Designing a minibinder against an ABM domain-containing protein

The target, from unclassified Acidobacteriota, possibly one domain of a longer protein: MFGRLVTIKLKVNSAGELARINQETIVPLLHEQKGFRDESLYIAPWGSEAIAKSSWDTKEDAEAYDRMCYPKILMALATVIDGKPIVETFEFVGSGFQEAIAKAA

The starting binder, 76 residues long: NPVLTEAEVAEKIARVFIRDAVKNIVGDADYEIAFDENGKPTVVFVPSASLSDKNKKKLKEALSKYFPGIKIKRKQ

The binder's N-terminal loop runs beside target residues T89 to V93. Its first helix crosses a sheet bearing target L5, Y42, E49, I51 and E88, then reaches the target loop from A44 to S48, which its second helix also meets. All structures and outcomes here come from computation, and no affinity has been measured. Mutations always refer to the binder, and each design is compared with the working design, the best so far.

What does V9A+K12L+D20E+N24L, all in the first helix, do to the starting binder?

Result: It is predicted to bind far more weakly. No reliable placement emerges, so the new contacts are unknown. Leucine cannot replace K12's salt bridge to target E88, and alanine offers less than V9 to target L5, K53 and F90, but any of the mutations could be responsible.

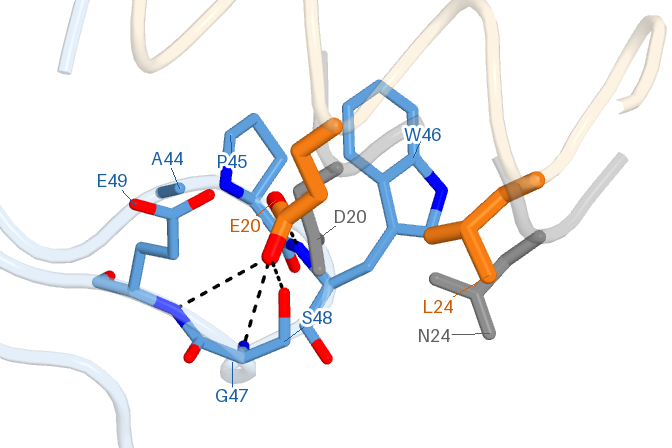
D20E and N24L near target A44 to E49, with old side chains gray, new ones orange and target residues blue. Here and below, any dashes link polar atoms that lie close in one sampled model; the text counts only contacts that most of the models share.

How does I13L+F17L+D20N fare in the same helix?

Result: Much weaker binding is predicted. L13 still meets target Y42 and I51, but L17 loses target I43 and P45, which the phenylalanine ring reached. Neutral N20 keeps a hydrogen bond to target S48 while losing those to the loop's backbone. Both losses plausibly loosen the hold on this loop.

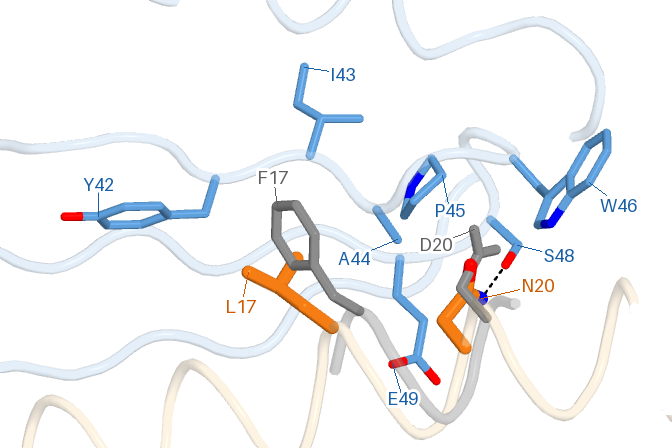
D20N and F17L beside target Y42 to W46, S48 and E49.

What about V9P+N24A+Y66F, spanning both helices?

Result: This design is predicted to bind far more weakly. A24 and F66 still touch target W46 and P45 respectively, but P9 retains only target F90. The binder shifts, and its N-terminus loses hydrogen bonds to target T89 and E91. Proline lacks a backbone NH and may distort the helix.

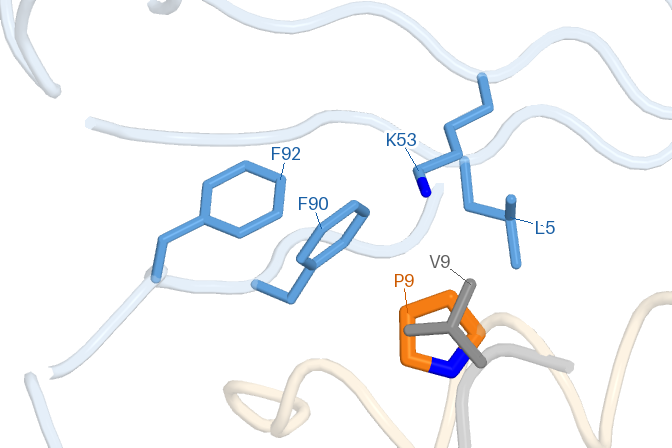
V9P with target L5, K53, F90 and F92.

What happens with L4M+F17Y+K58E+A62G, in the N-terminal loop and both helices?

Result: It is predicted to bind more tightly and becomes the working design. Y17 keeps the ring's contacts with target Y42 to P45, adding contact with target I101 and a hydrogen bond to the target A102 backbone. Like leucine, M4 rests against target F90 and forms backbone hydrogen bonds with target E91 and V93. E58 makes no lasting contact, and G62 only grazes target W46. Tyrosine's extra reach is an appealing explanation, though it is not isolated.

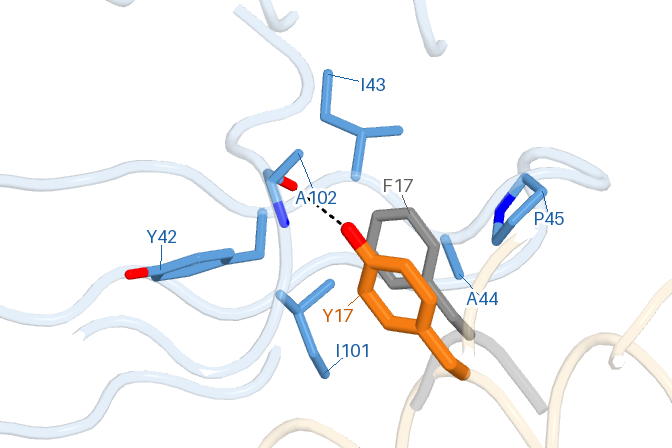
F17Y among target Y42 to P45, I101 and A102.

Where does N1Q+D20E+I25G+V46I take this new working design?

Result: The prediction is for much weaker binding. E20 preserves aspartate's hydrogen bonds, and binder position 46 stays off the interface. Q1 loses a hydrogen bond to target K59, while G25 gives up contact with target W46. Glycine may both uncover that tryptophan and destabilize the helix.

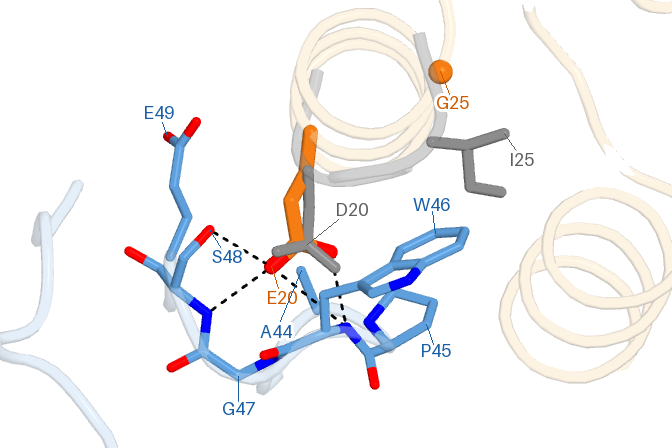
D20E and I25G near target A44 to E49.

How does M4L+Y17L+D20F compare?

Result: It is predicted to bind far more weakly. L4 makes the same contacts as methionine, but L17 touches only target Y42 and I51. F20 lies against target A44, E49 and I51, and its ring cannot supply aspartate's hydrogen bonds. The salt bridge from binder R19 to target E49 also disappears. The added hydrophobic surface apparently fails to repay these losses.

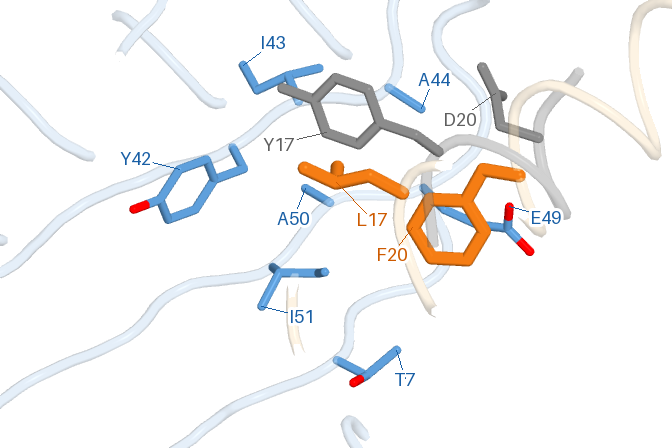
D20F and Y17L with target T7, Y42 to A44 and E49 to I51.

What comes of I25V+A34I+L59I, which puts branched side chains in both helices and a strand?

Result: Tighter binding is predicted, and this becomes the working design. V25 still leans on target W46, I59 now brushes it, and I34 makes no lasting target contact. Binder N24 gains a hydrogen bond to target S48. Better packing within the binder might position the helix more favorably, but the contacts do not single out a cause.

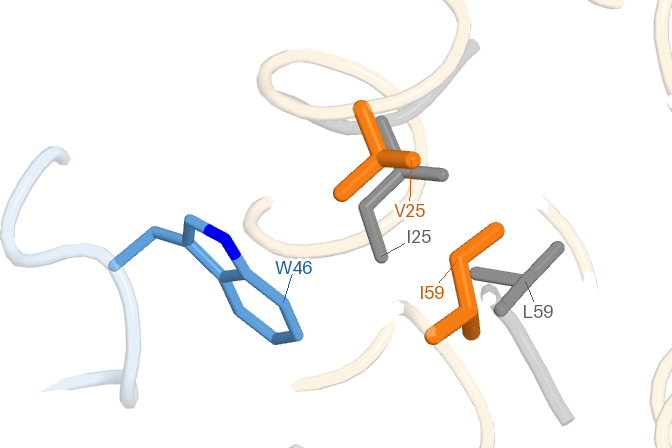
I25V and L59I around target W46.

What is the effect of V3Y+I18V+N24K, in the N-terminal loop and first helix?

Result: It is predicted to bind about as tightly, so the working design stays. Y3 touches target E91 as well as V93, and position 18 remains off the interface. K24 loses the hydrogen bond to target S48 but lies against it and target W46, probably using its long aliphatic stem. That bond seems dispensable here.

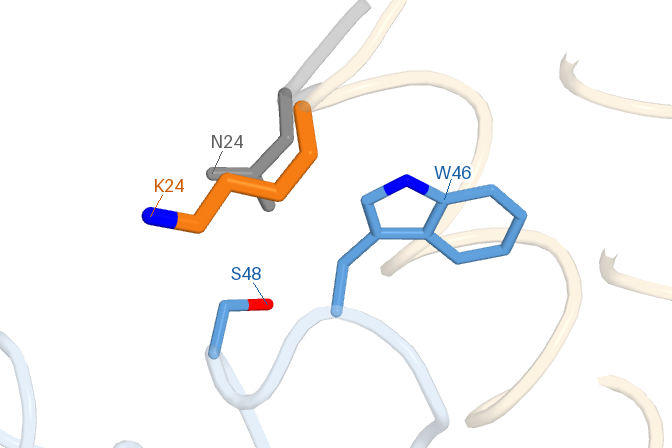
N24K beside target W46 and S48.

And P2K+V3Y+V9I, all near the N-terminus?

Result: Predicted binding is essentially unchanged, and the mutations are not kept. K2 retains the hydrogen bond to target E91, which uses only backbone atoms. Y3 spreads over target E91 to V93, and I9 reaches target F97 as well as F90. However, binder N1 and M4 lose hydrogen bonds to target T89 and V93 respectively, perhaps offsetting the gains.

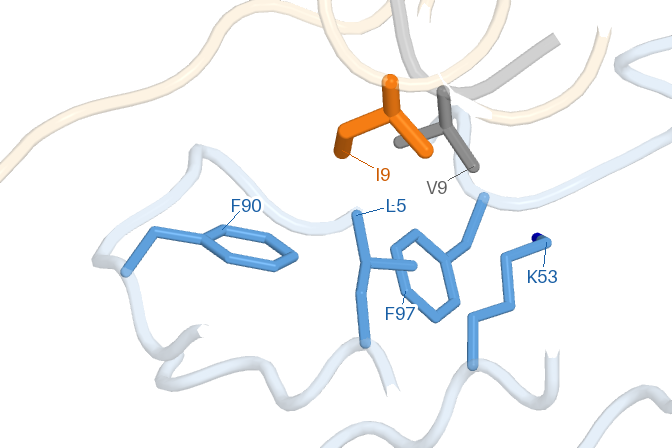
V9I with target L5, K53, F90 and F97.

What does V9M+A21H+K23N do along the first helix?

Result: The binder is predicted to hold on much more weakly. M9 adds target L5 and K53, H21 hydrogen bonds to target W46, and N23 loses a marginal contact with target S48. Meanwhile binder V25 leaves target W46, and N24 loses its bond to target S48. Histidine may be too bulky here, making its own contact at its neighbors' expense.

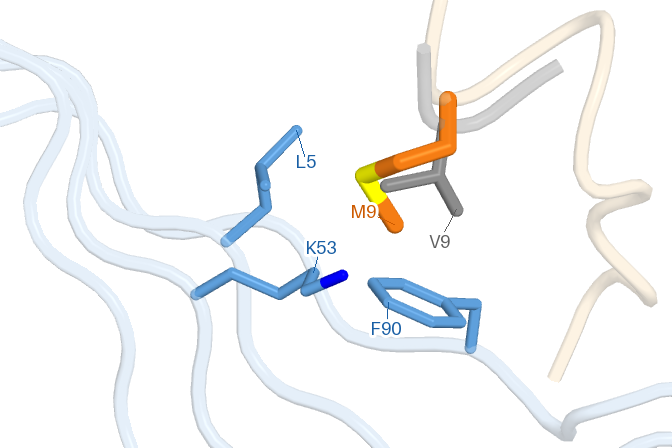
V9M near target L5, K53 and F90.

How do V3Y+V9I+N24K behave together?

Result: The combination is predicted to bind about as tightly as the working design, which stays. Y3 and I9 again broaden their contacts, and binder A10 meets target A100. K24 gives up the hydrogen bond to target S48, and binder M4 the one to target V93. Touching more residues does not by itself improve the prediction.

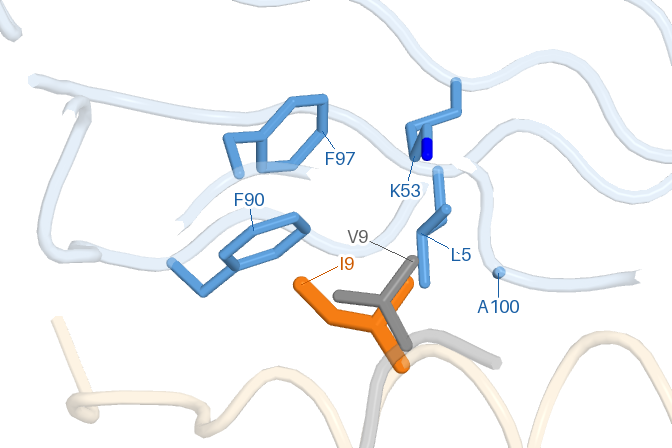
V9I with target L5, K53, F90, F97 and A100.

What follows from V16F+D20Y+G62W, which brings aromatic rings to both helices?

Result: Binding is predicted to be far weaker. F16 adds target A44 and A50, and W62 presses against target P45 and W46. Y20 hydrogen bonds to target E49 in place of the loop, while binder I13 and A21 lose target I51 and W46 respectively. The rings may prop the helix out of its close fit.

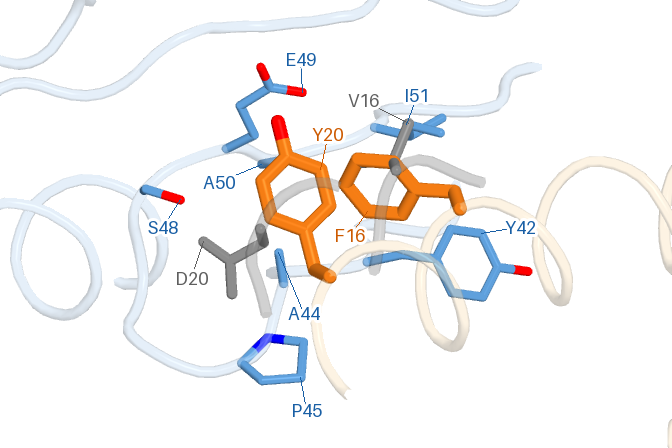
D20Y and V16F with target Y42, A44, P45 and S48 to I51.

What about R19K+A21R+L63F, also in the helices?

Result: This design is predicted to bind much more weakly. K19 keeps the salt bridge to target E49, and R21 still touches target W46. F63 loses leucine's faint contact with the target loop, and distant binder N1 lets go of target F2, K59 and T89. The local contacts explain little, though the larger side chains could disturb the binder's packing.

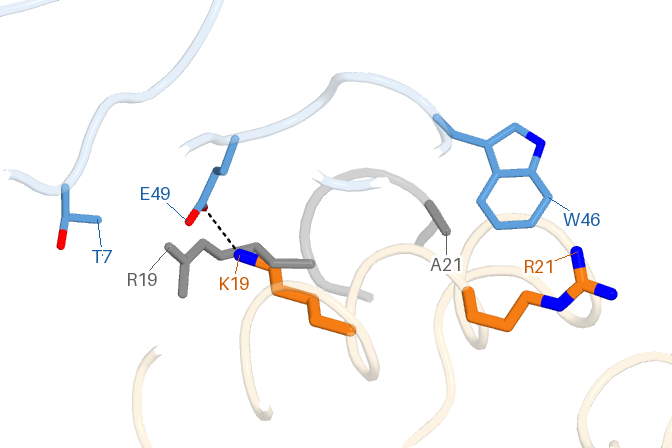
R19K and A21R near target T7, W46 and E49.

How does P2F+R19K+D20E+K23L turn out?

Result: It is predicted to bind more weakly. F2 keeps the backbone bond to target E91, and E20 still hydrogen bonds to the target loop. This time K19 misses target E49, while L23 and binder N24 lose their links to target S48. Lysine may bridge less dependably than arginine, and the longer glutamate may subtly displace the helix.

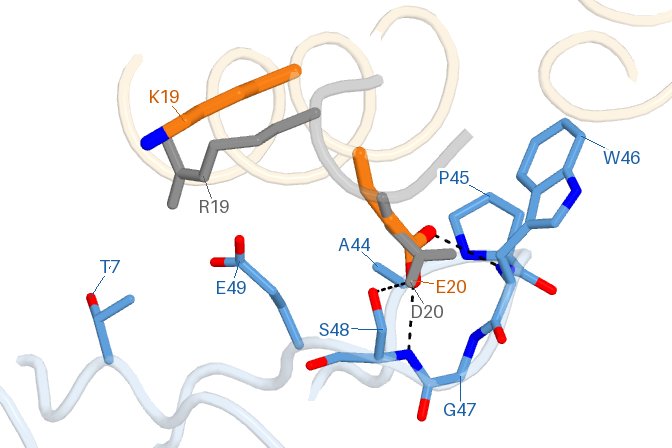
D20E and R19K with target T7 and A44 to E49.

What changes with M4E+A21I+L63V, in the N-terminal loop and both helices?

Result: Weaker binding is predicted. E4 still touches target F90 but loses the backbone bonds to target E91 and V93, and the binder shifts. I21 meets target P45 instead of W46, and V63 makes no lasting contact. A negative charge probably suits the surroundings of target F90 and E91 less well than a hydrophobic side chain does.

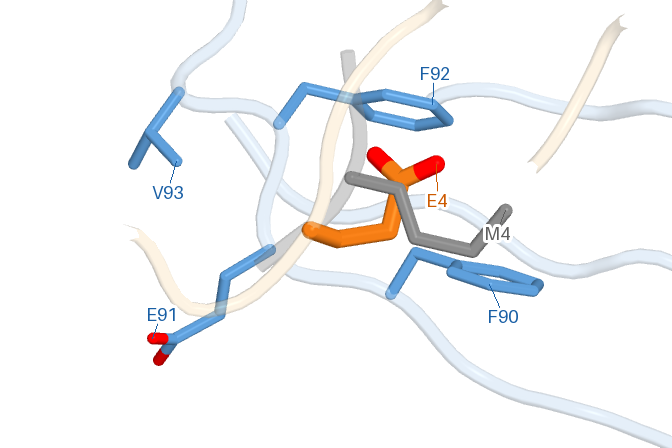
M4E beside target F90 to V93.

What does Y17H+R19W+G62T, in both helices, bring?

Result: It is predicted to bind far more weakly. H17 keeps much of tyrosine's footprint but loses target I43. W19 touches target E49 without the charge for a salt bridge. T62 meets target P45, and binder A21 loses target W46. The missing charge pair and crowding at the loop are both plausible causes.

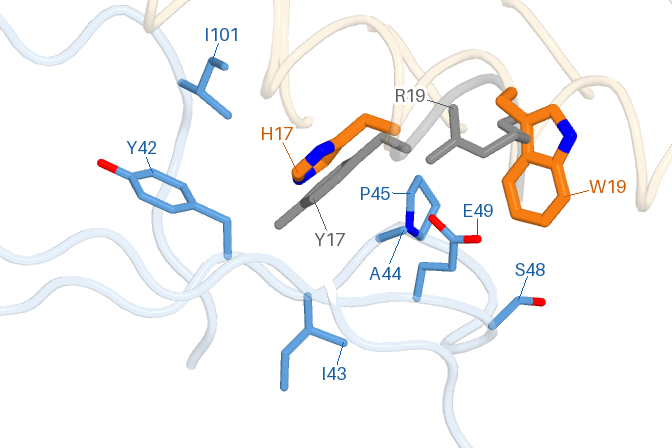
Y17H and R19W with target Y42 to P45, S48, E49 and I101.

And how does K12L+N24L+G62Y compare?

Result: Far weaker binding is predicted, with no trustworthy arrangement of the complex. The leucines cannot form the salt bridge to target E88 or the side-chain hydrogen bond to target S48, and Y62 may crowd target P45 and W46. K12L+N24L also appeared in the earlier design that could not be placed, casting suspicion on the pair without separating its members.

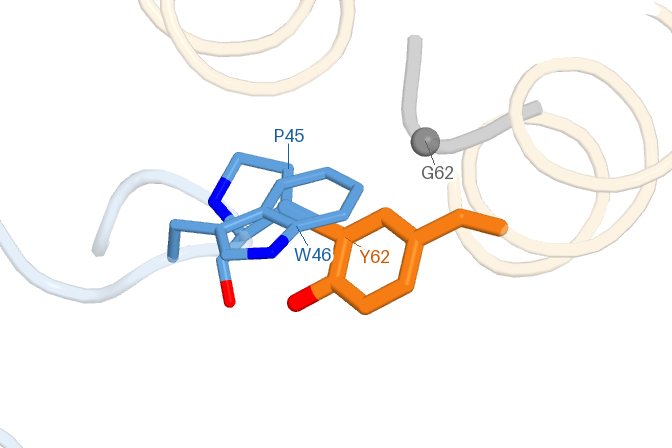
G62Y near target P45 and W46.

The best design overall carries L4M+F17Y+I25V+A34I+K58E+L59I+A62G. It has a confidently modelled interface and is predicted to bind far more tightly than the starting binder.

Its sequence is: NPVMTEAEVAEKIARVYIRDAVKNVVGDADYEIIFDENGKPTVVFVPSASLSDKNKKEIKEGLSKYFPGIKIKRKQ

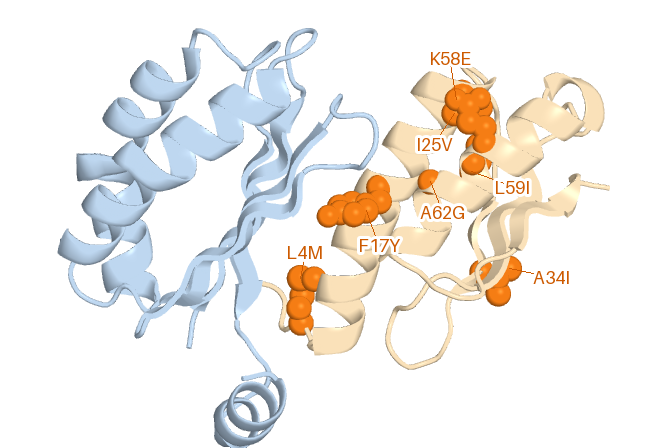
The whole final complex, with the target pale blue, the binder pale orange and side chains that differ from the start as orange spheres.

Because mutations came in groups, the preferences at single positions are inferences. The predictions favor an N-terminal loop that pairs its backbone with target E91 and V93, with methionine or leucine at binder position 4 and valine or isoleucine at 9 against target F90. Along the first helix, they favor hydrophobic I13 and V16 over target I51, with K12 and R19 supplying positive charges to target E88 and E49. Binder position 17 suits a large aromatic ring across target Y42 to P45. The best design has tyrosine there, although its contacts with target I101 and A102 are absent from the final model.

At the target loop, the predictions favor binder D20, hydrogen bonded to target S48 and the loop's backbone. Every design replacing it is predicted to bind more weakly, even with glutamate. Target W46 is best surrounded by compact A21 and V25, with asparagine or lysine at binder position 24, while Y66 covers target P45 and position 62 stays small. The predictions discourage bulk at binder positions 20, 21 and 62, proline or glycine substitutions in the first helix, and trading salt bridges for hydrophobic contact.